# Shaping a minibinder against RecO

A histidine sits in a loop of the DNA repair protein RecO from Bacteroidota, with a ring that can donate a hydrogen bond, accept one or lie against another side chain. This protein, possibly just one domain of it, is the target for a 94-residue minibinder. All structures and binding effects here are computed, and none has been measured.

Target sequence: MITPLQLIVLNTRPYKETSLLVNTYTDVLGRADFVVNGVRTPRNRAAAAVFHPFSILDSQAYISDKKELHRLKEYKKTIPLHGLCTDVRKSSIGLFMAELVYRTVRESEENRDLYHFLKETIVQLDCAGEELPDVHVYFTVRLCRYLGYAPRAEGSSAGYFDIRKGSFTPFSEQANSPGRQTDTFDKEDSCMLHKILLCPPGTYQPLTCTGAQRYKFLNSMIGYYGYHMGRSPQIKSLDILHQIFL

Starting binder: MARRFDSRRGRRDRRQYLDAFSDLHQKLQVLINSAPDNDDDDPDEKREQIREVRRAYRRFKRAARRLLRSGDDDDDDDDDFFRDDDDDDDRRRR

A model of the two together, with the target as the first chain:
Amino acid sequence: MITPLQLIVLNTRPYKETSLLVNTYTDVLGRADFVVNGVRTPRNRAAAAVFHPFSILDSQAYISDKKELHRLKEYKKTIPLHGLCTDVRKSSIGLFMAELVYRTVRESEENRDLYHFLKETIVQLDCAGEELPDVHVYFTVRLCRYLGYAPRAEGSSAGYFDIRKGSFTPFSEQANSPGRQTDTFDKEDSCMLHKILLCPPGTYQPLTCTGAQRYKFLNSMIGYYGYHMGRSPQIKSLDILHQIFL
Amino acid sequence: MARRFDSRRGRRDRRQYLDAFSDLHQKLQVLINSAPDNDDDDPDEKREQIREVRRAYRRFKRAARRLLRSGDDDDDDDDDFFRDDDDDDDRRRR
Repeated sequence: MITPLQLIVLNTRPYKETSLLVNTYTDVLGRADFVVNGVRTPRNRAAAAVFHPFSILDSQAYISDKKELHRLKEYKKTIPLHGLCTDVRKSSIGLFMAELVYRTVRESEENRDLYHFLKETIVQLDCAGEELPDVHVYFTVRLCRYLGYAPRAEGSSAGYFDIRKGSFTPFSEQANSPGRQTDTFDKEDSCMLHKILLCPPGTYQPLTCTGAQRYKFLNSMIGYYGYHMGRSPQIKSLDILHQIFL
Repeated sequence: MARRFDSRRGRRDRRQYLDAFSDLHQKLQVLINSAPDNDDDDPDEKREQIREVRRAYRRFKRAARRLLRSGDDDDDDDDDFFRDDDDDDDRRRR
């Protein structure tokens, strides 16, 4: 059965000799994986560039309820995403965000709210100006809403974010409370998370932090994902891009 | 006839850009899809792979610059747009 769908590319791998396996998030199926035949030949190398991370494609696919791997019949890049394709900072940030989705979003069910959030975020990243250094930081927090473990701003702004509760608690003295949970963000990361949670959806307030502070916070957030998923998502792009692009 | 030459140059620049873009992202995806890191990973092999990504990145920047050919190639202390070799500061523009 041929099904029209829009998809967002998360990741690709070589598949057999001339094909790609493309991991996606789709408007009608949620997560879905596709084989794209005939795109890894020397003559068609330019066609494979369409499948970059966070590419948005209008497509038609052969979908079967009995198979996990579908076949992509036709595809067209109707949203050009010039910023992602020409600005290395945007491309690198997009790679991280796409990997985060790839490792953390597992549902193969329609979720148009999540699809809309991803698509809006991709377009915002593509057009980002001064907010560019903060886009993926906000995204990492905001994605949690669609995964069922949104951090909550409830609690004192002077408190510490508790990974297990998903909210802020006073950092009570452990000497007086043996066996107290110690899985909290430090004060710096807790303050940054609080700033993000108070910022209205779709908007960006300057975080006014260093790249090292962003990197540390992102690793803390990945730990939060790992707790709630039951297994740490290994987001390899964060360390690799930090080493290459500083 | 004159426009025909420009059309051929435009097609070549786009092809070179698409090849460089695809190569960069394939190398990055291979690194991301590799087996989970462990203590036994060879650091020299990982370092060489990162170096390959940096070379592909420079080729992509150069190809993207040629394709865009905008009057906006202006921010000379910005770095990435005109960097086609090992980040020599003498090559910066103002």

Each design adds mutations to the incumbent, the best binder so far, and is compared with it. Mutations are always in the binder.

## Binder helices 1 and 2

Q: The starting binder has no reliable pose, so its contacts are unknown. What do F21D in helix 1 and V53A in helix 2 do?

A: Predicted affinity is higher, and this design becomes the incumbent. D21 hydrogen-bonds to target H52, while A53 grazes target I244. A carboxylate can accept a hydrogen bond from histidine as phenylalanine cannot, which may help fix the pose, though either mutation could be responsible.

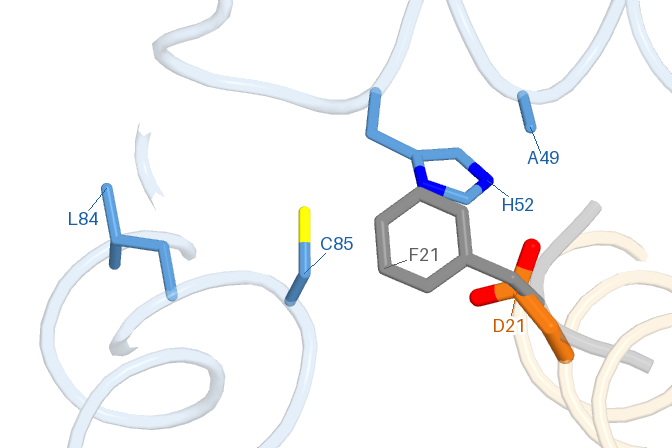
F21D near target A49, H52, L84 and C85, with the old side chain in gray, the new one in orange and target residues in blue. Here and below, any dashes link polar atoms that lie close in one sampled model; only those that persist from model to model count as bonds in the text.

Q: Binder A53 brushes target I244, and binder R54 rests against it. How do A53S and R54Y fare?

A: Predicted affinity is much lower, and the pose becomes uncertain. A hydroxyl may be unwelcome beside isoleucine, or a rigid ring may fit worse than arginine's flexible chain.

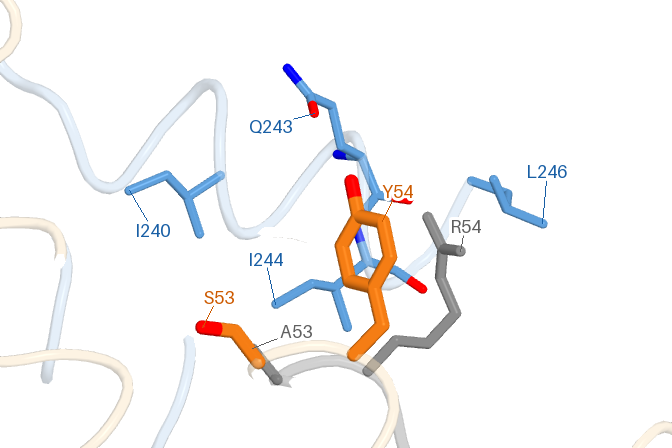
R54Y and A53S, with the designs superimposed, near target I240, Q243, I244 and L246.

Q: Binder H25 lies against target H52, and binder Y57 covers target V88, I244 and F245. What follows from H25L with Y57R?

A: The design has far lower predicted affinity and no dependable pose. Two contact points change at once, so neither can be singled out.

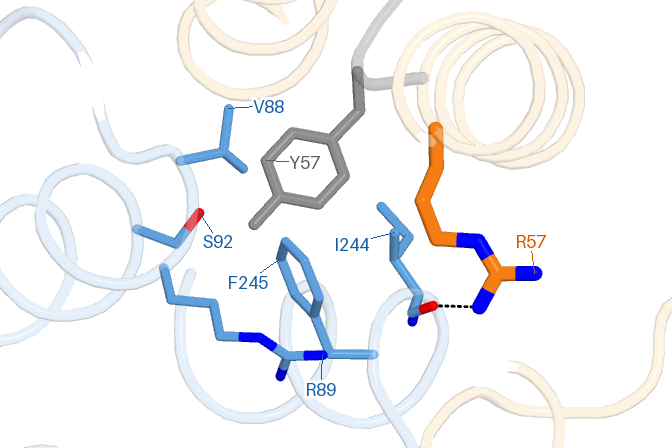
Y57R near target V88, R89, S92, I244 and F245.

Q: Binder N33 hydrogen-bonds to target N11, R13 and the T12 backbone, and also leans on R13. What happens when N33D joins Y57F, on the V88, I244 and F245 patch of the target?

A: Predicted affinity is far lower, with no clear placement of the binder. Aspartate lacks asparagine's hydrogen-bond donor, which may matter along this strand, but the loss of the tyrosine hydroxyl could also contribute.

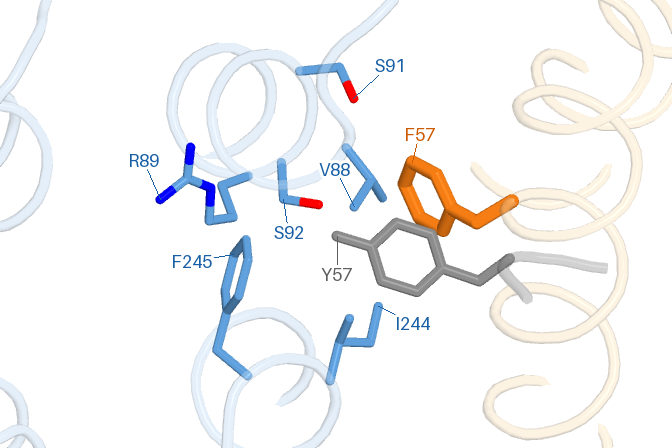
Y57F near target V88, R89, S91, S92, I244 and F245.

Q: H25L replaces the ring that meets target H52, and D37P alters a loop residue with no lasting target contact. What is the effect?

A: The result is much lower predicted affinity and an unresolved pose. H25L is shared with an earlier loss, which casts suspicion on it, although proline could also distort the loop.

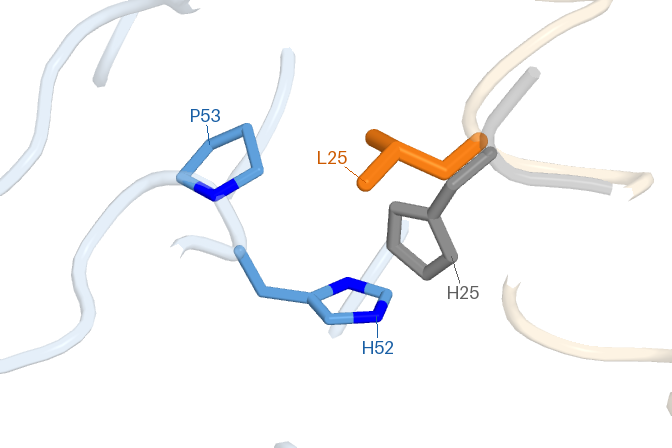
H25L near target H52 and P53.

Q: Binder L18 has no stable target contact, while the backbone of loop residue A35 hydrogen-bonds to target K236. How do L18F and A35M compare with the incumbent?

A: Their predicted affinity is far lower, and no pose is trustworthy. Both add bulk, but the contacts do not explain the loss, since methionine could make the same backbone bond.

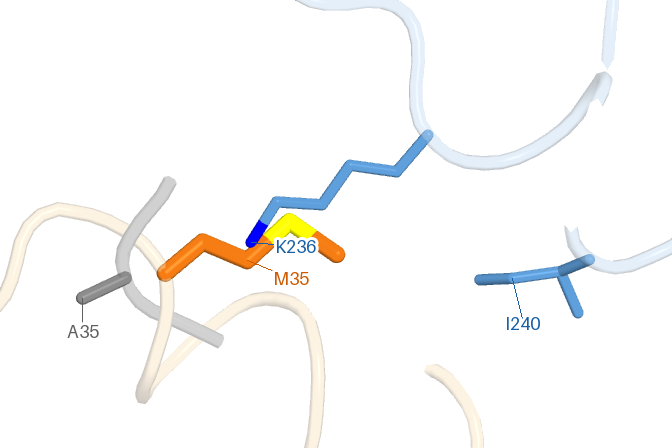
A35M, with the designs superimposed, near target K236 and I240.

Q: Binder D19 just reaches target R45, and binder R54 sits against target I244. What about D19Q with R54F?

A: Once more predicted affinity is much lower and the pose uncertain. Both designs with an aromatic residue at 54 lose, so a ring may fit poorly there. Removing a negative charge near target R45 is another possible cost.

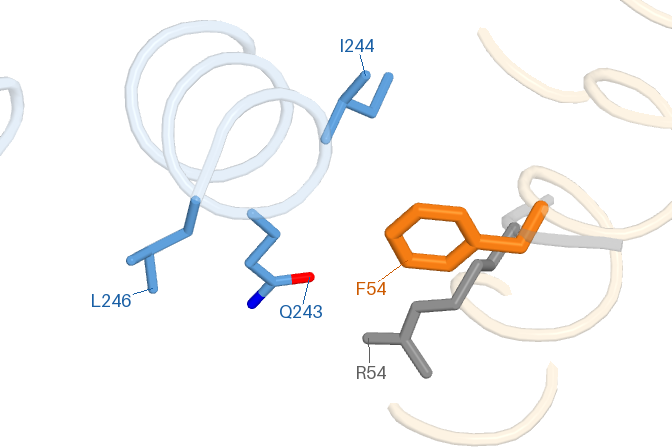
R54F near target Q243, I244 and L246.

Q: Binder H25 contacts target H52, and binder A64 lightly touches target T86. What do H25V and A64Y bring?

A: They bring far lower predicted affinity, without a settled pose. Valine is short, nonpolar and less suited to a helix, while tyrosine may crowd target T86.

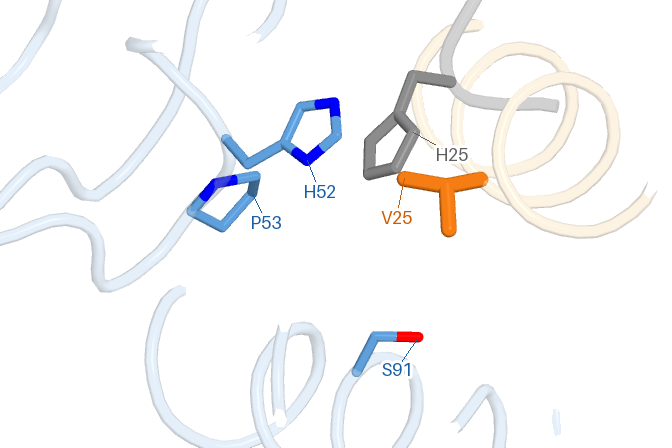
H25V near target H52, P53 and S91.

Q: Binder I32 nestles against target L95, E99 and S237, and its backbone hydrogen-bonds to target R103. What if I32V accompanies H25L, opposite target H52?

A: Predicted affinity is much lower, and the binder cannot be placed reliably. Valine may underfill the space at 32. Still, every replacement of H25 has lost, whatever its partner, suggesting that target H52 favors a polar ring over an aliphatic side chain.

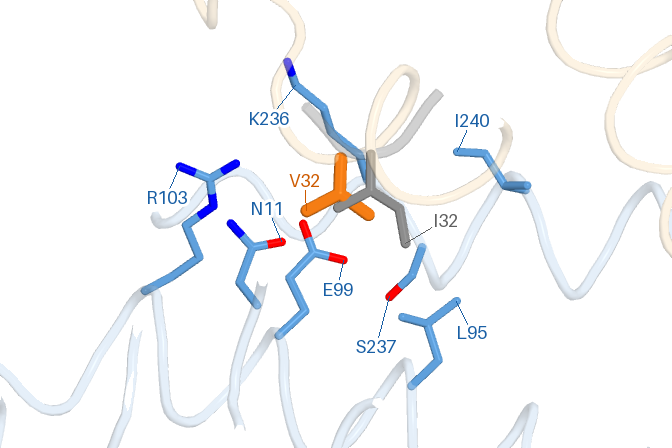
I32V near target N11, L95, E99, R103, K236, S237 and I240.

## Binder helix 2 and the acidic tail

Q: Binder Y57 covers target V88, I244 and F245, whereas K61, R83 and D86 make no persistent contact. What comes of Y57R, K61N, R83G and D86T?

A: Predicted affinity is about the same, so the incumbent stays. R57 covers the same patch and N61 grazes target V88. Binder I32 gains contact with target I240, and binder F60 with target T86. Arginine's hydrocarbon stretch apparently substitutes for the ring, which points to H25L in the earlier H25L and Y57R design.

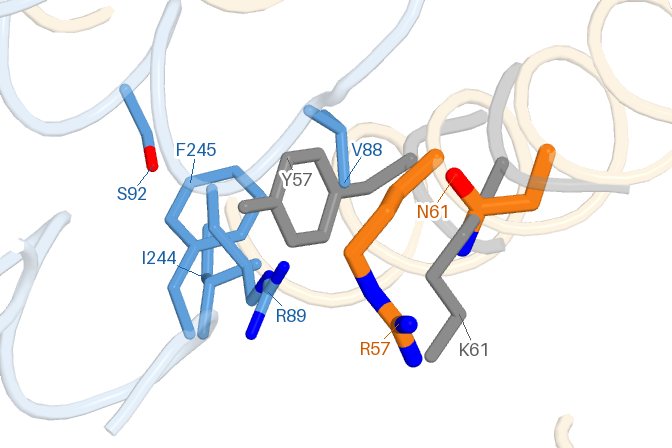
Y57R and K61N near target V88, R89, S92, I244 and F245.

Q: Y57R, on that same patch, now comes with D78L and D79R in helix 3 and D84G in a loop. None of these aspartates holds a target contact. What happens?

A: Predicted affinity is far higher, and all four mutations pass into a new incumbent. The pose shifts. R57 keeps its packing and hydrogen-bonds to the backbone of target I244. R79 brushes target P80, while L78 and G84 make no steady contact. Binder L18 now meets target A46, D21 packs against target H52, and the F82 backbone bonds to target K77.

Y57R brought no gain with its previous partners, so it cannot simply take the credit. Removing aspartates may ease repulsion within the acidic tail and help it settle.

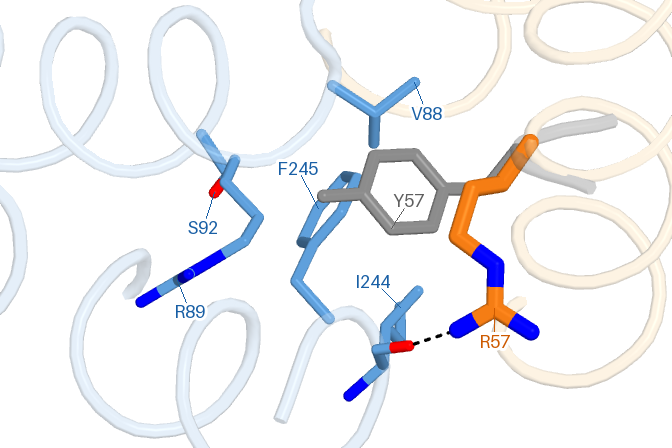
Y57R near target V88, R89, S92, I244 and F245.

## The target strand around T12

Q: Binder Q29 hydrogen-bonds to target T12 and its backbone. Binder N33 bonds to that backbone and to target N11, and leans on R13. How do Q29N and N33W fare?

A: Predicted affinity is essentially unchanged, and neither is kept. The shorter N29 only grazes target T12. W33 still bonds to target N11 and spreads over N11, E99, Y102 and R103. Binder I32 loses its contacts with target E99 and R103, and binder S34 a bond to target K236. New packing seems to offset the lost interactions.

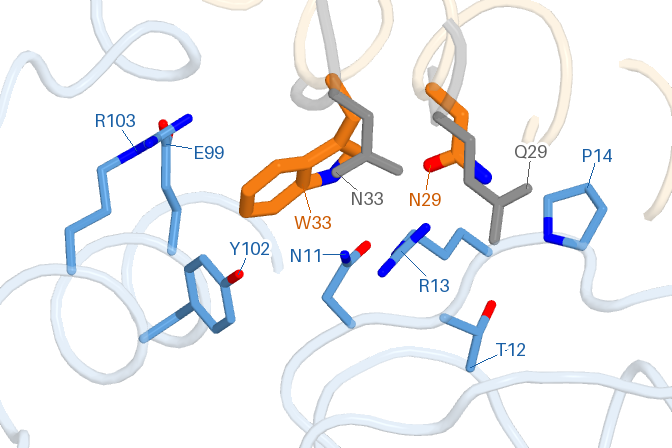
N33W and Q29N near target N11, T12, R13, P14, E99, Y102 and R103.

## Binder helix 3 and the surrounding interface

Q: Binder L18 touches target A46. Binder F82 lies across target P80, H82, C85 and T86, with a backbone bond to K77. What do L18F and F82H do?

A: The pair has much lower predicted affinity. F18 still touches target A46, but binder H82 holds no contact. Binder S22 also leaves target R45, and binder R83 leaves target P80. Histidine is probably too polar for this patch, although L18F has now appeared in two losses and may share the blame.

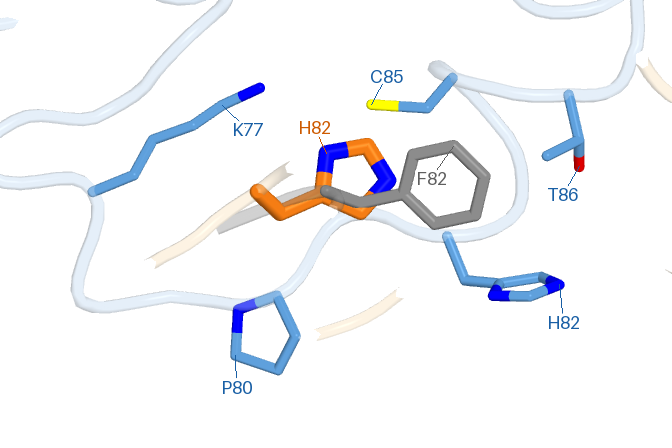
F82H near target K77, P80, H82, C85 and T86.

Q: Neither binder D73, in a loop, nor F81, in helix 3, has a steady target contact. What is the effect of D73I with F81L?

A: Predicted affinity is higher, making this the incumbent. The I73 backbone hydrogen-bonds to target H82, while L81 stays out of contact. Binder D75 now bonds to target H82 and rests on P80, and binder N33 bonds to target R13. Binder F82 gives up target K77, P80 and H82. The gain seems to come from a rearranged tail, since neither new side chain shows packing on the target.

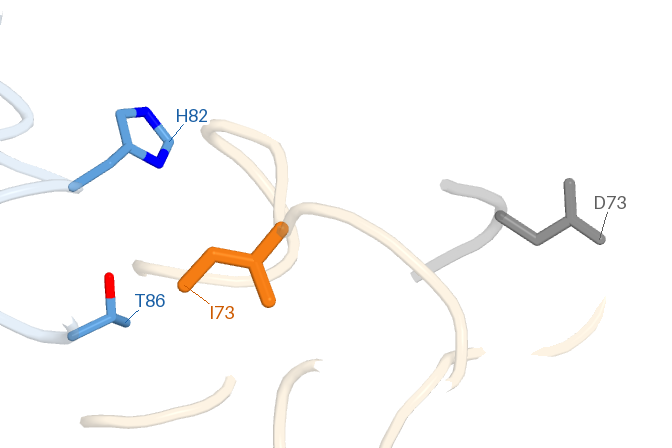
D73I, with the designs superimposed, near target H82 and T86.

Q: Binder D44 in helix 2 and R83 in a loop both lack regular target contacts. What about D44R and R83G?

A: Predicted affinity stays roughly level, and the incumbent remains. Neither new residue engages the target, which probably explains the tolerance.

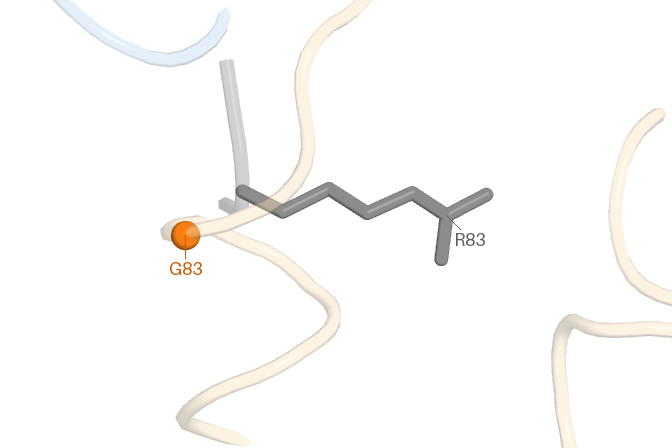
R83G, with no target residue close enough to be drawn.

Q: Binder Q29 hydrogen-bonds to target T12 and packs against T12 and R13. Binder A64 rests on target T86, the I73 backbone bonds to target H82, and L78 now lies on target P80, H82 and C85. What follows from Q29E, A64K, I73K and L78Q?

A: Predicted affinity is far lower, and the pose is no longer dependable. Glutamate lacks glutamine's donor, and the other mutations replace nonpolar side chains with polar or charged ones. Any of these could contribute.

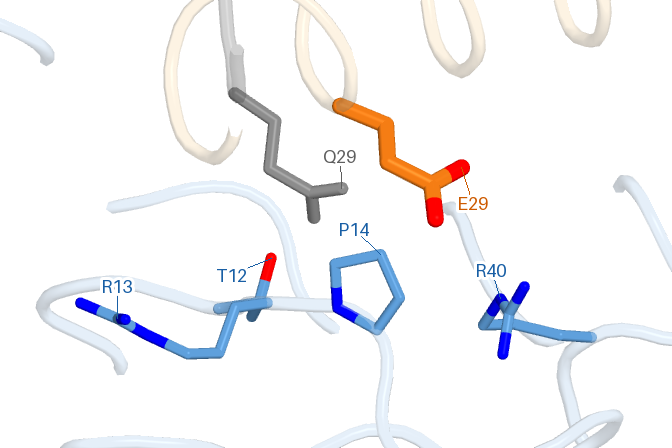
Q29E, with the designs superimposed, near target T12, R13, P14 and R40.

## What RecO wants from a binder

The best design carries F21D, V53A, Y57R, D73I, D78L, D79R, F81L and D84G. Its predicted affinity is far higher than the starting binder's, and its modelled interface is well defined.

Final binder: MARRFDSRRGRRDRRQYLDADSDLHQKLQVLINSAPDNDDDDPDEKREQIREARRARRRFKRAARRLLRSGDIDDDDLRDLFRGDDDDDDRRRR

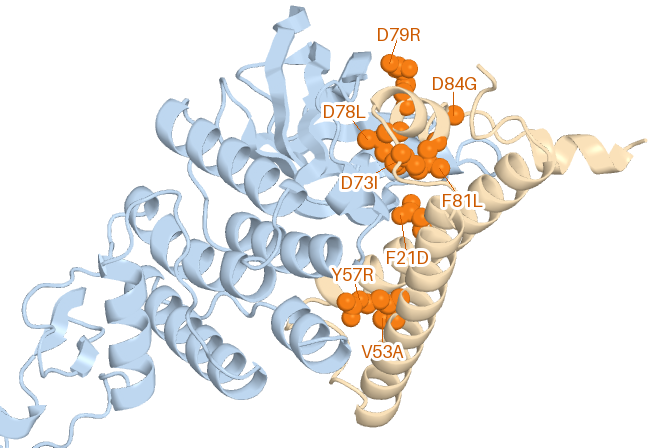
The final complex, with the target in pale blue, the binder in pale orange and side chains that differ from the start as orange spheres.

The predictions favor polar partners for target H52: binder D21 and H25 both hydrogen-bond to it and pack against it. Nearby, binder D19 forms a salt bridge with target R45. The amides of binder Q29 and N33 bond to the target strand from N11 to R13, though N29 with W33 does about as well.

Nonpolar side chains carry much of the remaining modelled interface. Binder L28, L31 and I32 cover the surface around target L95 and I240, and the long chain of R57 spans target V88, I244 and F245. Binder A64 and L68 meet target T86, while L78 and F82 gather around target C85. Binder D75 and the I73 backbone supply hydrogen bonds to target H82.

The predictions favor a less acidic tail, and disfavor aliphatic residues at binder position 25, aromatic rings at 18 or 54, carboxylates at 29 or 33, and polar replacements at 64, 78 or 82. Because every mutation had company, these are tendencies, and the case for keeping H25 is the best supported.